# Designing a minibinder for a Streptomyces DUF6262 family protein

Target, a DUF6262 family protein from Streptomyces (possibly one domain of it): MKTGSTAAAIAARQRQTEQKLVQVETAIGQLRRERGRLTVRAIADRAGVSATFLYENEAARALVKNAVADSRSRQDRTAQQEHDRVEASWRERALNAESELTRTQKEVFAQRQQIGELMGQFRDFDQMVPASPSSI

Starting binder: SDLIEEIAREAAENGEATIDDDTMADLMQELFANGIDFRLDRAGASPDATTYVFRFSDGSTLTVRVR

In silico complex, binder last:
Amino acid sequence: MKTGSTAAAIAARQRQTEQKLVQVETAIGQLRRERGRLTVRAIADRAGVSATFLYENEAARALVKNAVADSRSRQDRTAQQEHDRVEASWRERALNAESELTRTQKEVFAQRQQIGELMGQFRDFDQMVPASPSSI
Amino acid sequence: SDLIEEIAREAAENGEATIDDDTMADLMQELFANGIDFRLDRAGASPDATTYVFRFSDGSTLTVRVR
Repeated sequence: MKTGSTAAAIAARQRQTEQKLVQVETAIGQLRRERGRLTVRAIADRAGVSATFLYENEAARALVKNAVADSRSRQDRTAQQEHDRVEASWRERALNAESELTRTQKEVFAQRQQIGELMGQFRDFDQMVPASPSSI
Repeated sequence: SDLIEEIAREAAENGEATIDDDTMADLMQELFANGIDFRLDRAGASPDATTYVFRFSDGSTLTVRVR
């Protein structure tokens, strides 16, 4: 009698999936205790599973999502410090942009003065034409 | 967020974004870190690539080809 060799293969795959889920849970717990970063890549590396397993398997995706969300709560103080650094960076970028705008405005002003001088020179050279710079 | 925007822009222009496994992992990390809910459907596979569709709660989608 042929036994279900397909059934044995299905059961083996199910056991492998269950083992991988346990490994992911274990890895998350280890990373939490170590205060390590809870990222998709860090969890995959520690658990010894592919990143593909983490985002294709619904249970694994839920474990990783919950771990990342929990990690965010613990990093509220760190996030405040990062927010302050980001705000300072944007202030510096705004000051640099304002300086560049000022430099550009000075250049435009100088160019307008040069145009005016050239228009005056054209008017001086054109003895035959009434005073209209655009008709030169 | 820059990563999410860049991938979304490529997908809008080409119908899908083509990324590698490392970029897919980074995308998943950004989505989780920003608290973005989504469903992930496997839309197709070839010997060298797998296509996923992200379905977001606002009804929008993002198609990504991973290779």

All structures and binding outcomes here are computed predictions, and none has been measured in an experiment.

## A to P at position 25, F to L at 32, R to W at 42

Q: What do these mutations in the binder's second helix and second strand do?

A: The design scores below the starting sequence, which remains the baseline. Binder L32 keeps F32's contacts with target V64, K65 and V68 but misses V40. The binder shifts, resting P25 against target R41 and A51, and W42 against target E56. Leucine may fill the hydrophobic patch less well, and proline may strain the helix.

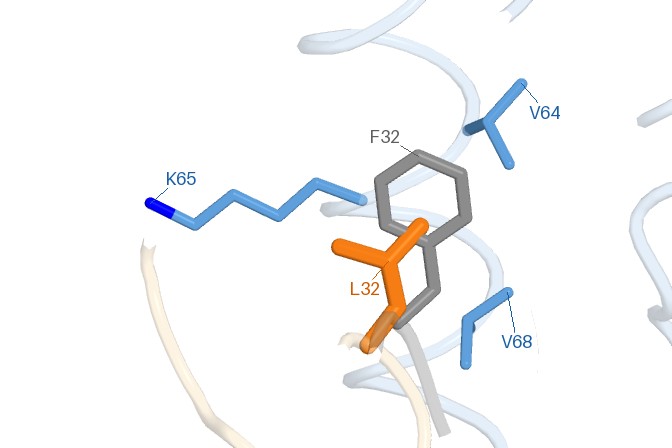
F to L at position 32, with the old side chain gray, the new one orange, and target V64, K65 and V68 blue. These views use one predicted model apiece and draw its polar contacts as dashes; the description keeps to bonds found in a majority of the models.

## D to W at position 26, Y to A at 52

Q: What if the second helix gains a ring while the third strand gives one up?

A: This is predicted to be severely damaging, with no reliable binding pose. In the baseline, binder D26 forms a salt bridge with target R41, while binder Y52 lies against target Y55 and hydrogen-bonds to E56. Neither replacement preserves that chemistry, so either could be responsible.

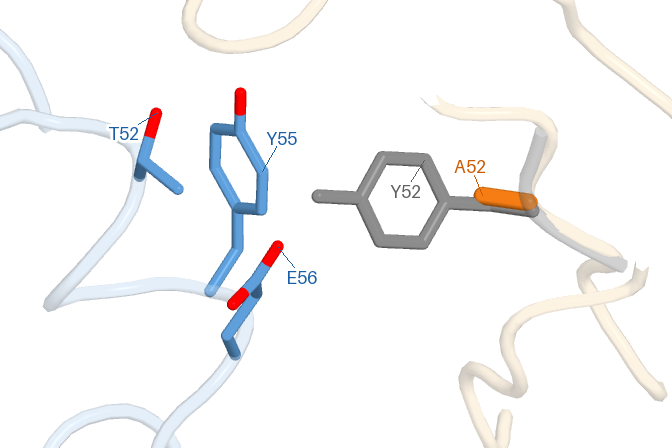
Y to A at position 52, overlaid on the baseline pose, with target T52, Y55 and E56.

## E to R at position 5, S to P at 57

Q: Do a charge reversal in the first helix and a loop proline matter?

A: They are predicted to be tolerated, scoring about level with the baseline, and are not kept. Neither position steadily touches the target before or after.

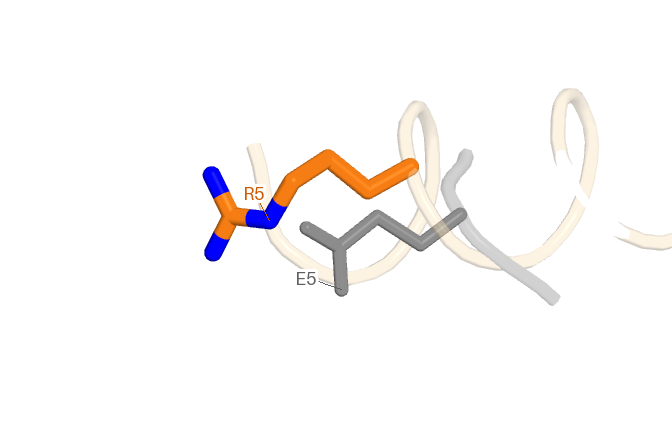
E to R at position 5, with no target residue close enough to draw.

## D to Y at position 26, N to W at 34

Q: How does the second helix fare with more aromatic side chains?

A: The change is computed to be unfavorable. Binder Y26 gives up the salt bridge to target R41. Binder N34 only grazes target R72, whereas W34 reaches target H83 and V86 in a shifted pose. That extra reach apparently fails to repay what is disturbed.

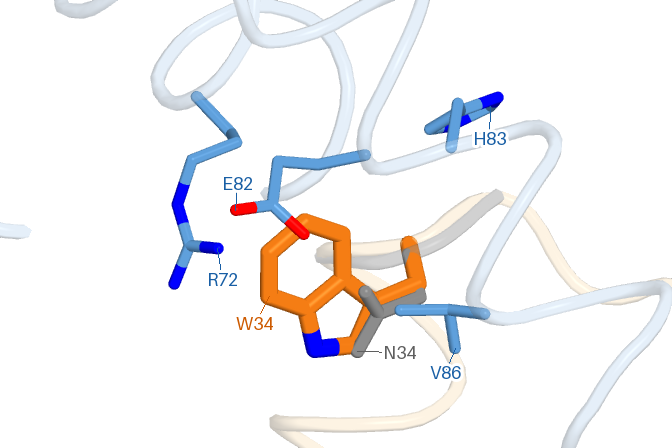
N to W at position 34, with target R72, H83 and V86.

## A to Y at position 25, F to V at 32

Q: Can bulk move from one part of the second helix to another?

A: The move is expected to hurt badly, and no dependable pose emerges. Binder A25 sits just against target V40 and A51, where tyrosine may crowd the interface. Valine is probably too short to cover the patch beneath binder F32.

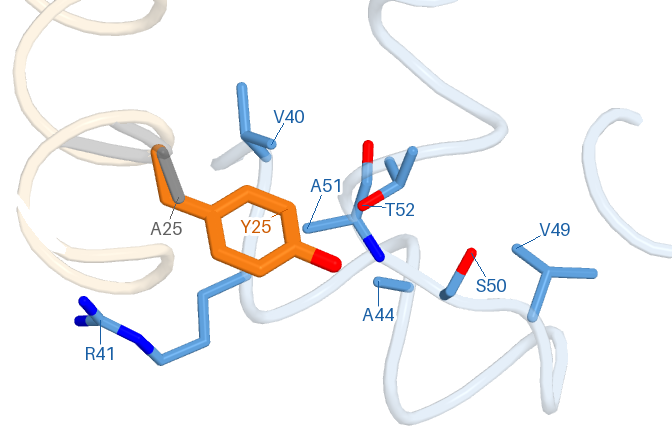
A to Y at position 25, overlaid on the baseline pose, with target V40, R41 and A51.

## M to Y at position 24, R to E at 42

Q: What follows from a ring in the second helix and an acid in the second strand?

A: The pair is predicted to be tolerated, with no gain, so the baseline stays. Binder Y24 leans on target Y55 as M24 does, while binder E42 brings a like charge near target E56. The pose shifts, trading binder D26's salt bridge to target R41 for one between binder E30 and target R72, which may compensate.

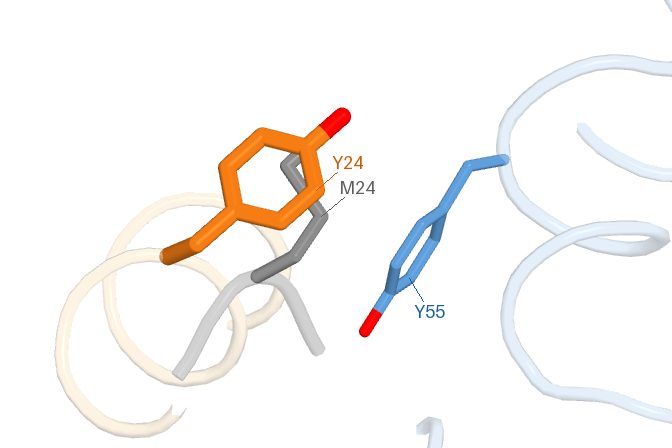
M to Y at position 24, with target Y55.

## M to A at position 28, Q to F at 29, R to A at 42

Q: What about trimming the helix and strand while making position 29 aromatic?

A: The design scores far below the baseline and cannot be placed reliably. The mutations remove binder M28, which covers target Y55 and R61, and Q29, which hydrogen-bonds to the backbone of target V40. These probably matter more than binder R42, which only brushes target E56.

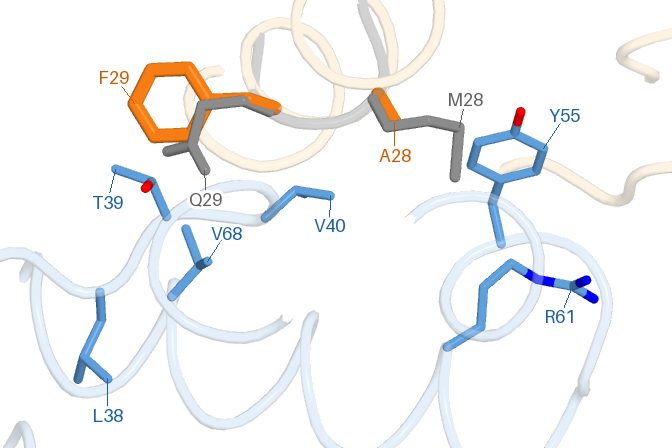
Q to F at position 29 and M to A at 28, overlaid on the baseline pose, with target T39, V40, Y55 and R61.

## M to F at position 24, F to L at 32, A to E at 33

Q: Does the second helix benefit from a relocated ring and an added acid?

A: The combination is computed to be unfavorable. Binder F24 extends from target Y55 to A51 and T52, and binder E33 forms a salt bridge with target R72 in place of a backbone hydrogen bond. However, binder L32 only skims target V40 and K65, and binder D37 loses its bridge to K65. The losses appear to outweigh the gains.

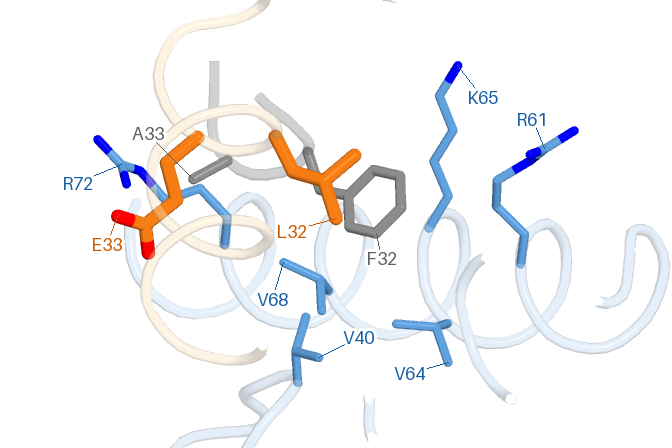
F to L at position 32 and A to E at 33, with target V40, K65, V68 and R72.

## G to R at position 35, R to Q at 67

Q: What happens when the loop after the second helix gains an arginine and the tail loses one?

A: This is predicted to be advantageous, and both mutations enter the baseline. Binder G35 hardly meets target R72, but R35 lies along target A69 and hydrogen-bonds to its backbone and to S73. Binder position 67 has no steady contact either way, so the long, polar R35 is the likelier cause.

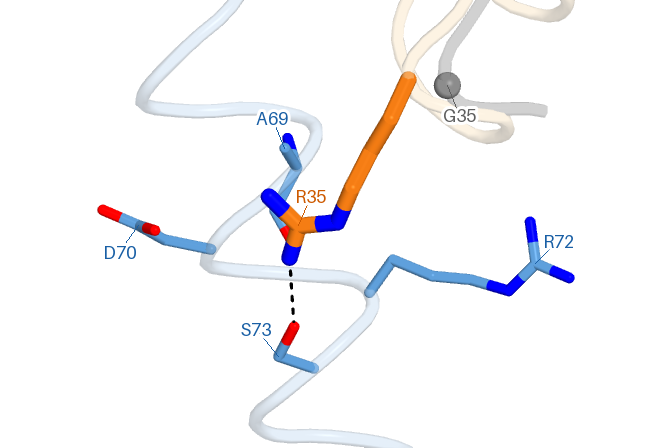
G to R at position 35, with target A69, D70, R72 and S73.

## A to L at position 25, Q to R at 29

Q: Is there room for longer side chains on neighboring turns of the second helix?

A: They are expected to hurt greatly, leaving no trustworthy pose. Binder A25 and Q29 both face target V40, so added bulk may crowd that spot and disrupt the hydrogen bond to its backbone.

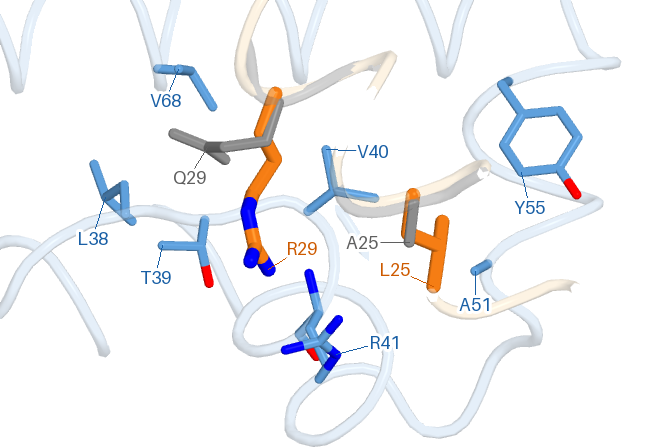
Q to R at position 29 and A to L at 25, overlaid on the baseline pose, with target T39, V40 and R41.

## N to Y at position 34, D to M at 37

Q: How do less polar residues fare at the helix end and in the following loop?

A: They score far below the baseline. Binder Y34 gains packing and a hydrogen bond with target R72, where N34 has no steady contact. Binder M37, however, cannot keep D37's salt bridge to target K65, which suggests that this charge pair matters.

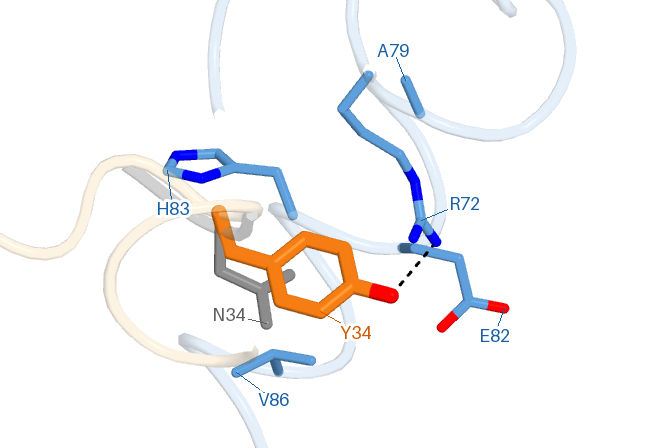
N to Y at position 34, with target R72, H83 and V86.

## Q to D at position 29, F to L at 32, R to N at 35

Q: What do smaller side chains along this helix and loop do?

A: Together they are computed to be unfavorable. Binder D29 keeps the hydrogen bond to target V40's backbone. Binder L32 retains only target K65 and V68 from F32's patch, and binder N35 loses R35's hold on target A69 and S73, making these the likelier costs.

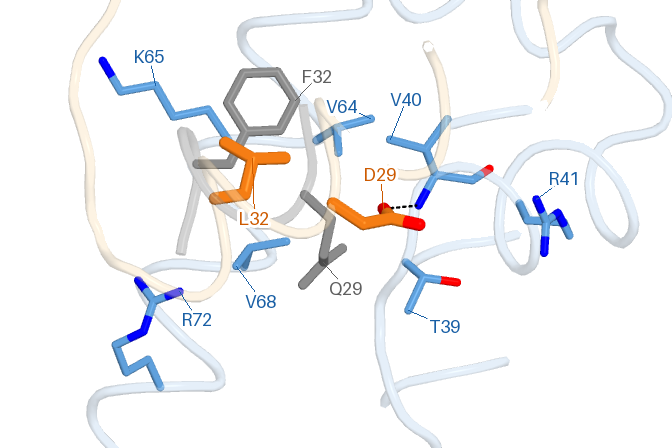
F to L at position 32 and Q to D at 29, with target T39, V40, K65 and V68.

## M to K at position 24, Q to I at 29, R to D at 35

Q: Can charge and hydrophobicity be rearranged across the same stretch?

A: The result is predicted to be very damaging, with no convincing pose. Binder K24 puts a charge where M24 meets target Y55, and binder I29 has no side-chain group to hydrogen-bond with target V40. Binder D35 lacks arginine's reach and may repel target D70.

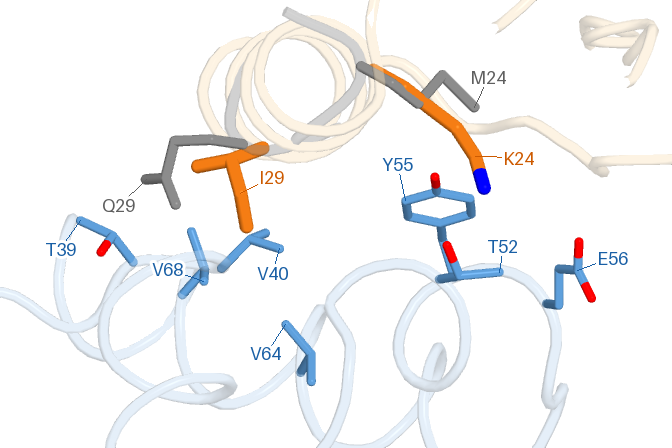
Q to I at position 29 and M to K at 24, overlaid on the baseline pose, with target T39, V40 and Y55.

## M to F at position 24, A to F at 25, D to Q at 26

Q: What if the early part of the second helix becomes more aromatic and less acidic?

A: The design scores below the baseline. Binder F24 stays on target Y55 and binder F25 spreads over target V40, R41 and A51, but binder Q26 drops the bridge to R41. Binder Y52 also leaves target E56, so the added packing may come at the expense of polar contacts.

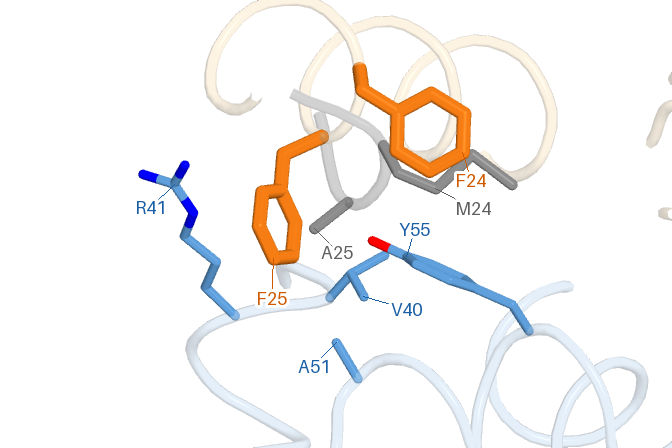
A to F at position 25 and M to F at 24, with target V40, R41, A51 and Y55.

## A to I at position 25, D to A at 26, D to M at 37

Q: Can hydrophobic residues stand in for the helix and loop acids?

A: This is computed to be strongly unfavorable, and the binder's placement becomes uncertain. The acids that pair with target R41 and K65 are gone, and the branched binder I25 may crowd target V40.

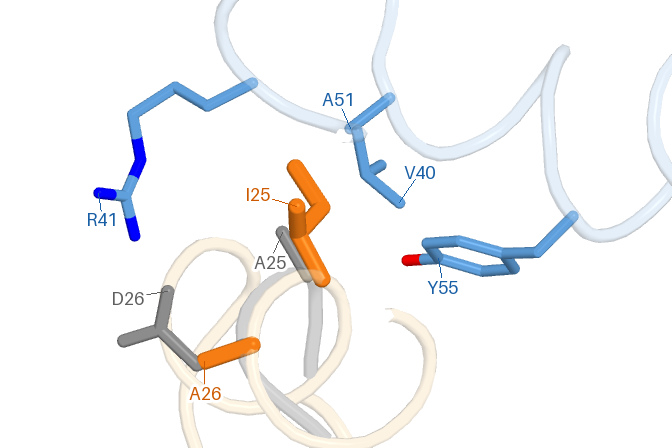
A to I at position 25 and D to A at 26, overlaid on the baseline pose, with target V40, R41 and A51.

## E to R at position 13, Q to N at 29

Q: What comes of a charge reversal in the first helix and a shorter amide in the second?

A: The pair is expected to help and joins the baseline. Binder N29 keeps Q29's contact with target T39 and hydrogen bond to V40's backbone, and now also nestles against V40. Binder R35 gains a salt bridge to target D70. A closer fit may explain the gain, though binder R13, which has no steady contact, could contribute.

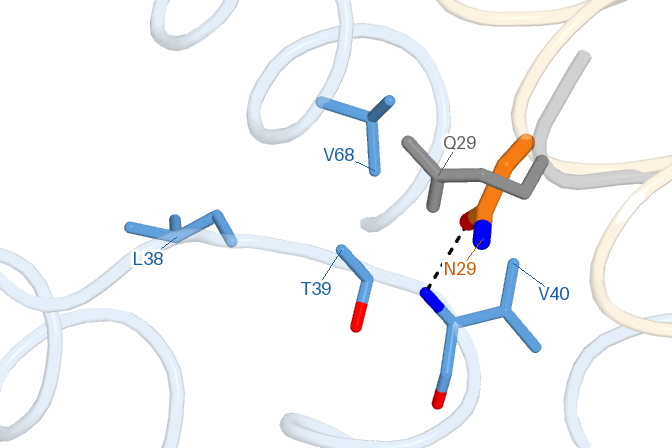
Q to N at position 29, with target L38, T39, V40 and V68.

## A to Y at position 25, M to W at 28, L to E at 40

Q: How do large helix rings combine with an acid in the second strand?

A: They are predicted to be highly damaging. Binder Y25 and W28 both press on target V40 and A51, and binder E40 adds a hydrogen bond to target Y55, which L40 only rests against. Meanwhile, binder M24 leaves Y55 and binder Y52 loses its hydrogen bond to target E56. Crowding or a partly buried charge may be costly, but the contacts alone do not explain so large a drop.

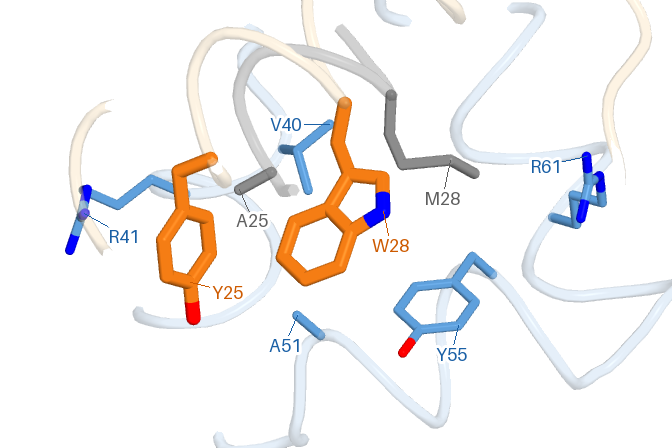
A to Y at position 25 and M to W at 28, with target V40, A51 and Y55.

## A to F at position 8, R to K at 42, F to L at 54

Q: What do these mutations in the first helix and the second and third strands achieve?

A: The design scores above the baseline and replaces it. Binder K42 keeps the salt bridge that R42 by now makes with target E56, while binder positions 8 and 54 stay off the interface. Elsewhere, binder D26 regains its bridge to target R41, and binder L40 and Y52 add packing against target E56 and Y55, respectively. Repacking within the binder is a possible cause.

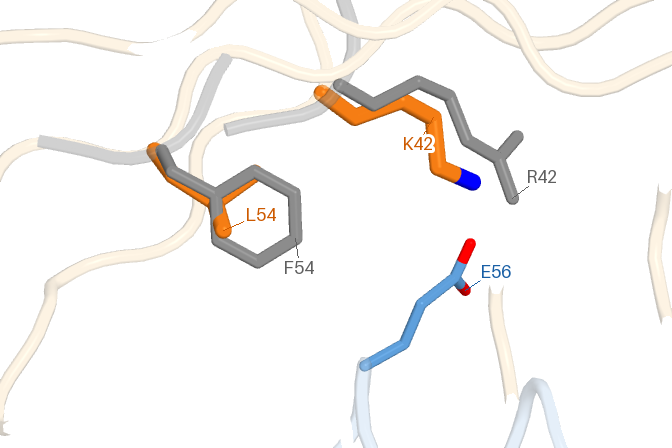
R to K at position 42 and F to L at 54, with target E56.

## D to A at position 26, A to I at 33, K to E at 42

Q: What about a more hydrophobic second helix with a charge reversal in the strand?

A: This is expected to hurt severely and is not kept. The salt bridges to target R41 and E56 vanish, and binder E42 faces a like charge. Binder I33 gives up A33's contact with target R72, and binder E30 loses its bridge there too. Since E42 is tolerated in an earlier design, the combined losses probably explain the drop.

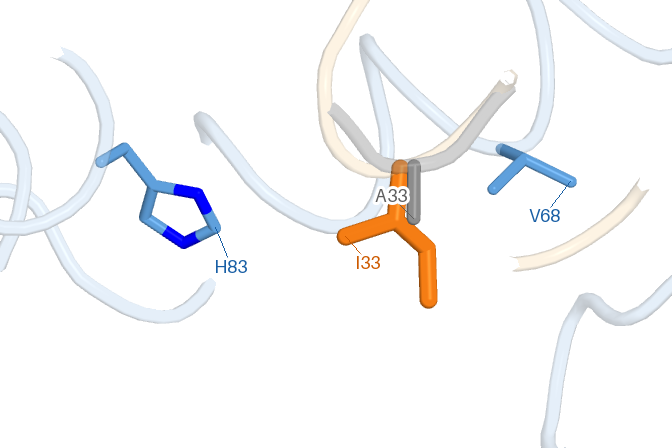
A to I at position 33, with target V68 and H83.

## What this target wants from a binder

The best design scores far above the start. It carries F8, R13, N29, R35, K42, L54 and Q67.

Final binder: SDLIEEIFREAARNGEATIDDDTMADLMNELFANRIDFRLDKAGASPDATTYVLRFSDGSTLTVRVQ

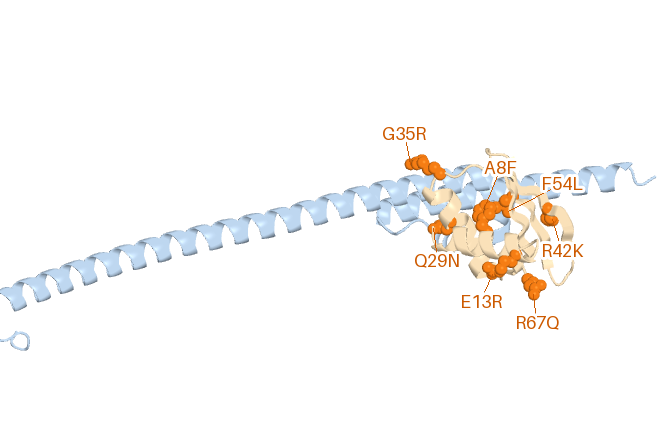
The final complex, with the target pale blue, the binder pale orange, and side chains that differ from the start as orange spheres.

Every design changes several residues, so preferences at single positions are inferences. The predictions favor a hydrophobic center, with binder F32 spanning target V40, R61, V64, K65 and V68, and binder M24, M28, L40 and Y52 gathered around target Y55. Beside it, they favor a short amide at binder position 29 to hydrogen-bond with target V40's backbone, and a long arginine at 35 to reach target A69, D70 and S73.

Around this center, the predictions favor complementary charges: binder D26, E30, D37 and K42 pair with target R41, R72, K65 and E56, respectively.

In the binder, they argue against shrinking F32, enlarging A25, placing bulky or branched residues at 29, and replacing D26 or D37. Every design with one of those mutations scores below its baseline, even when it gains new contacts.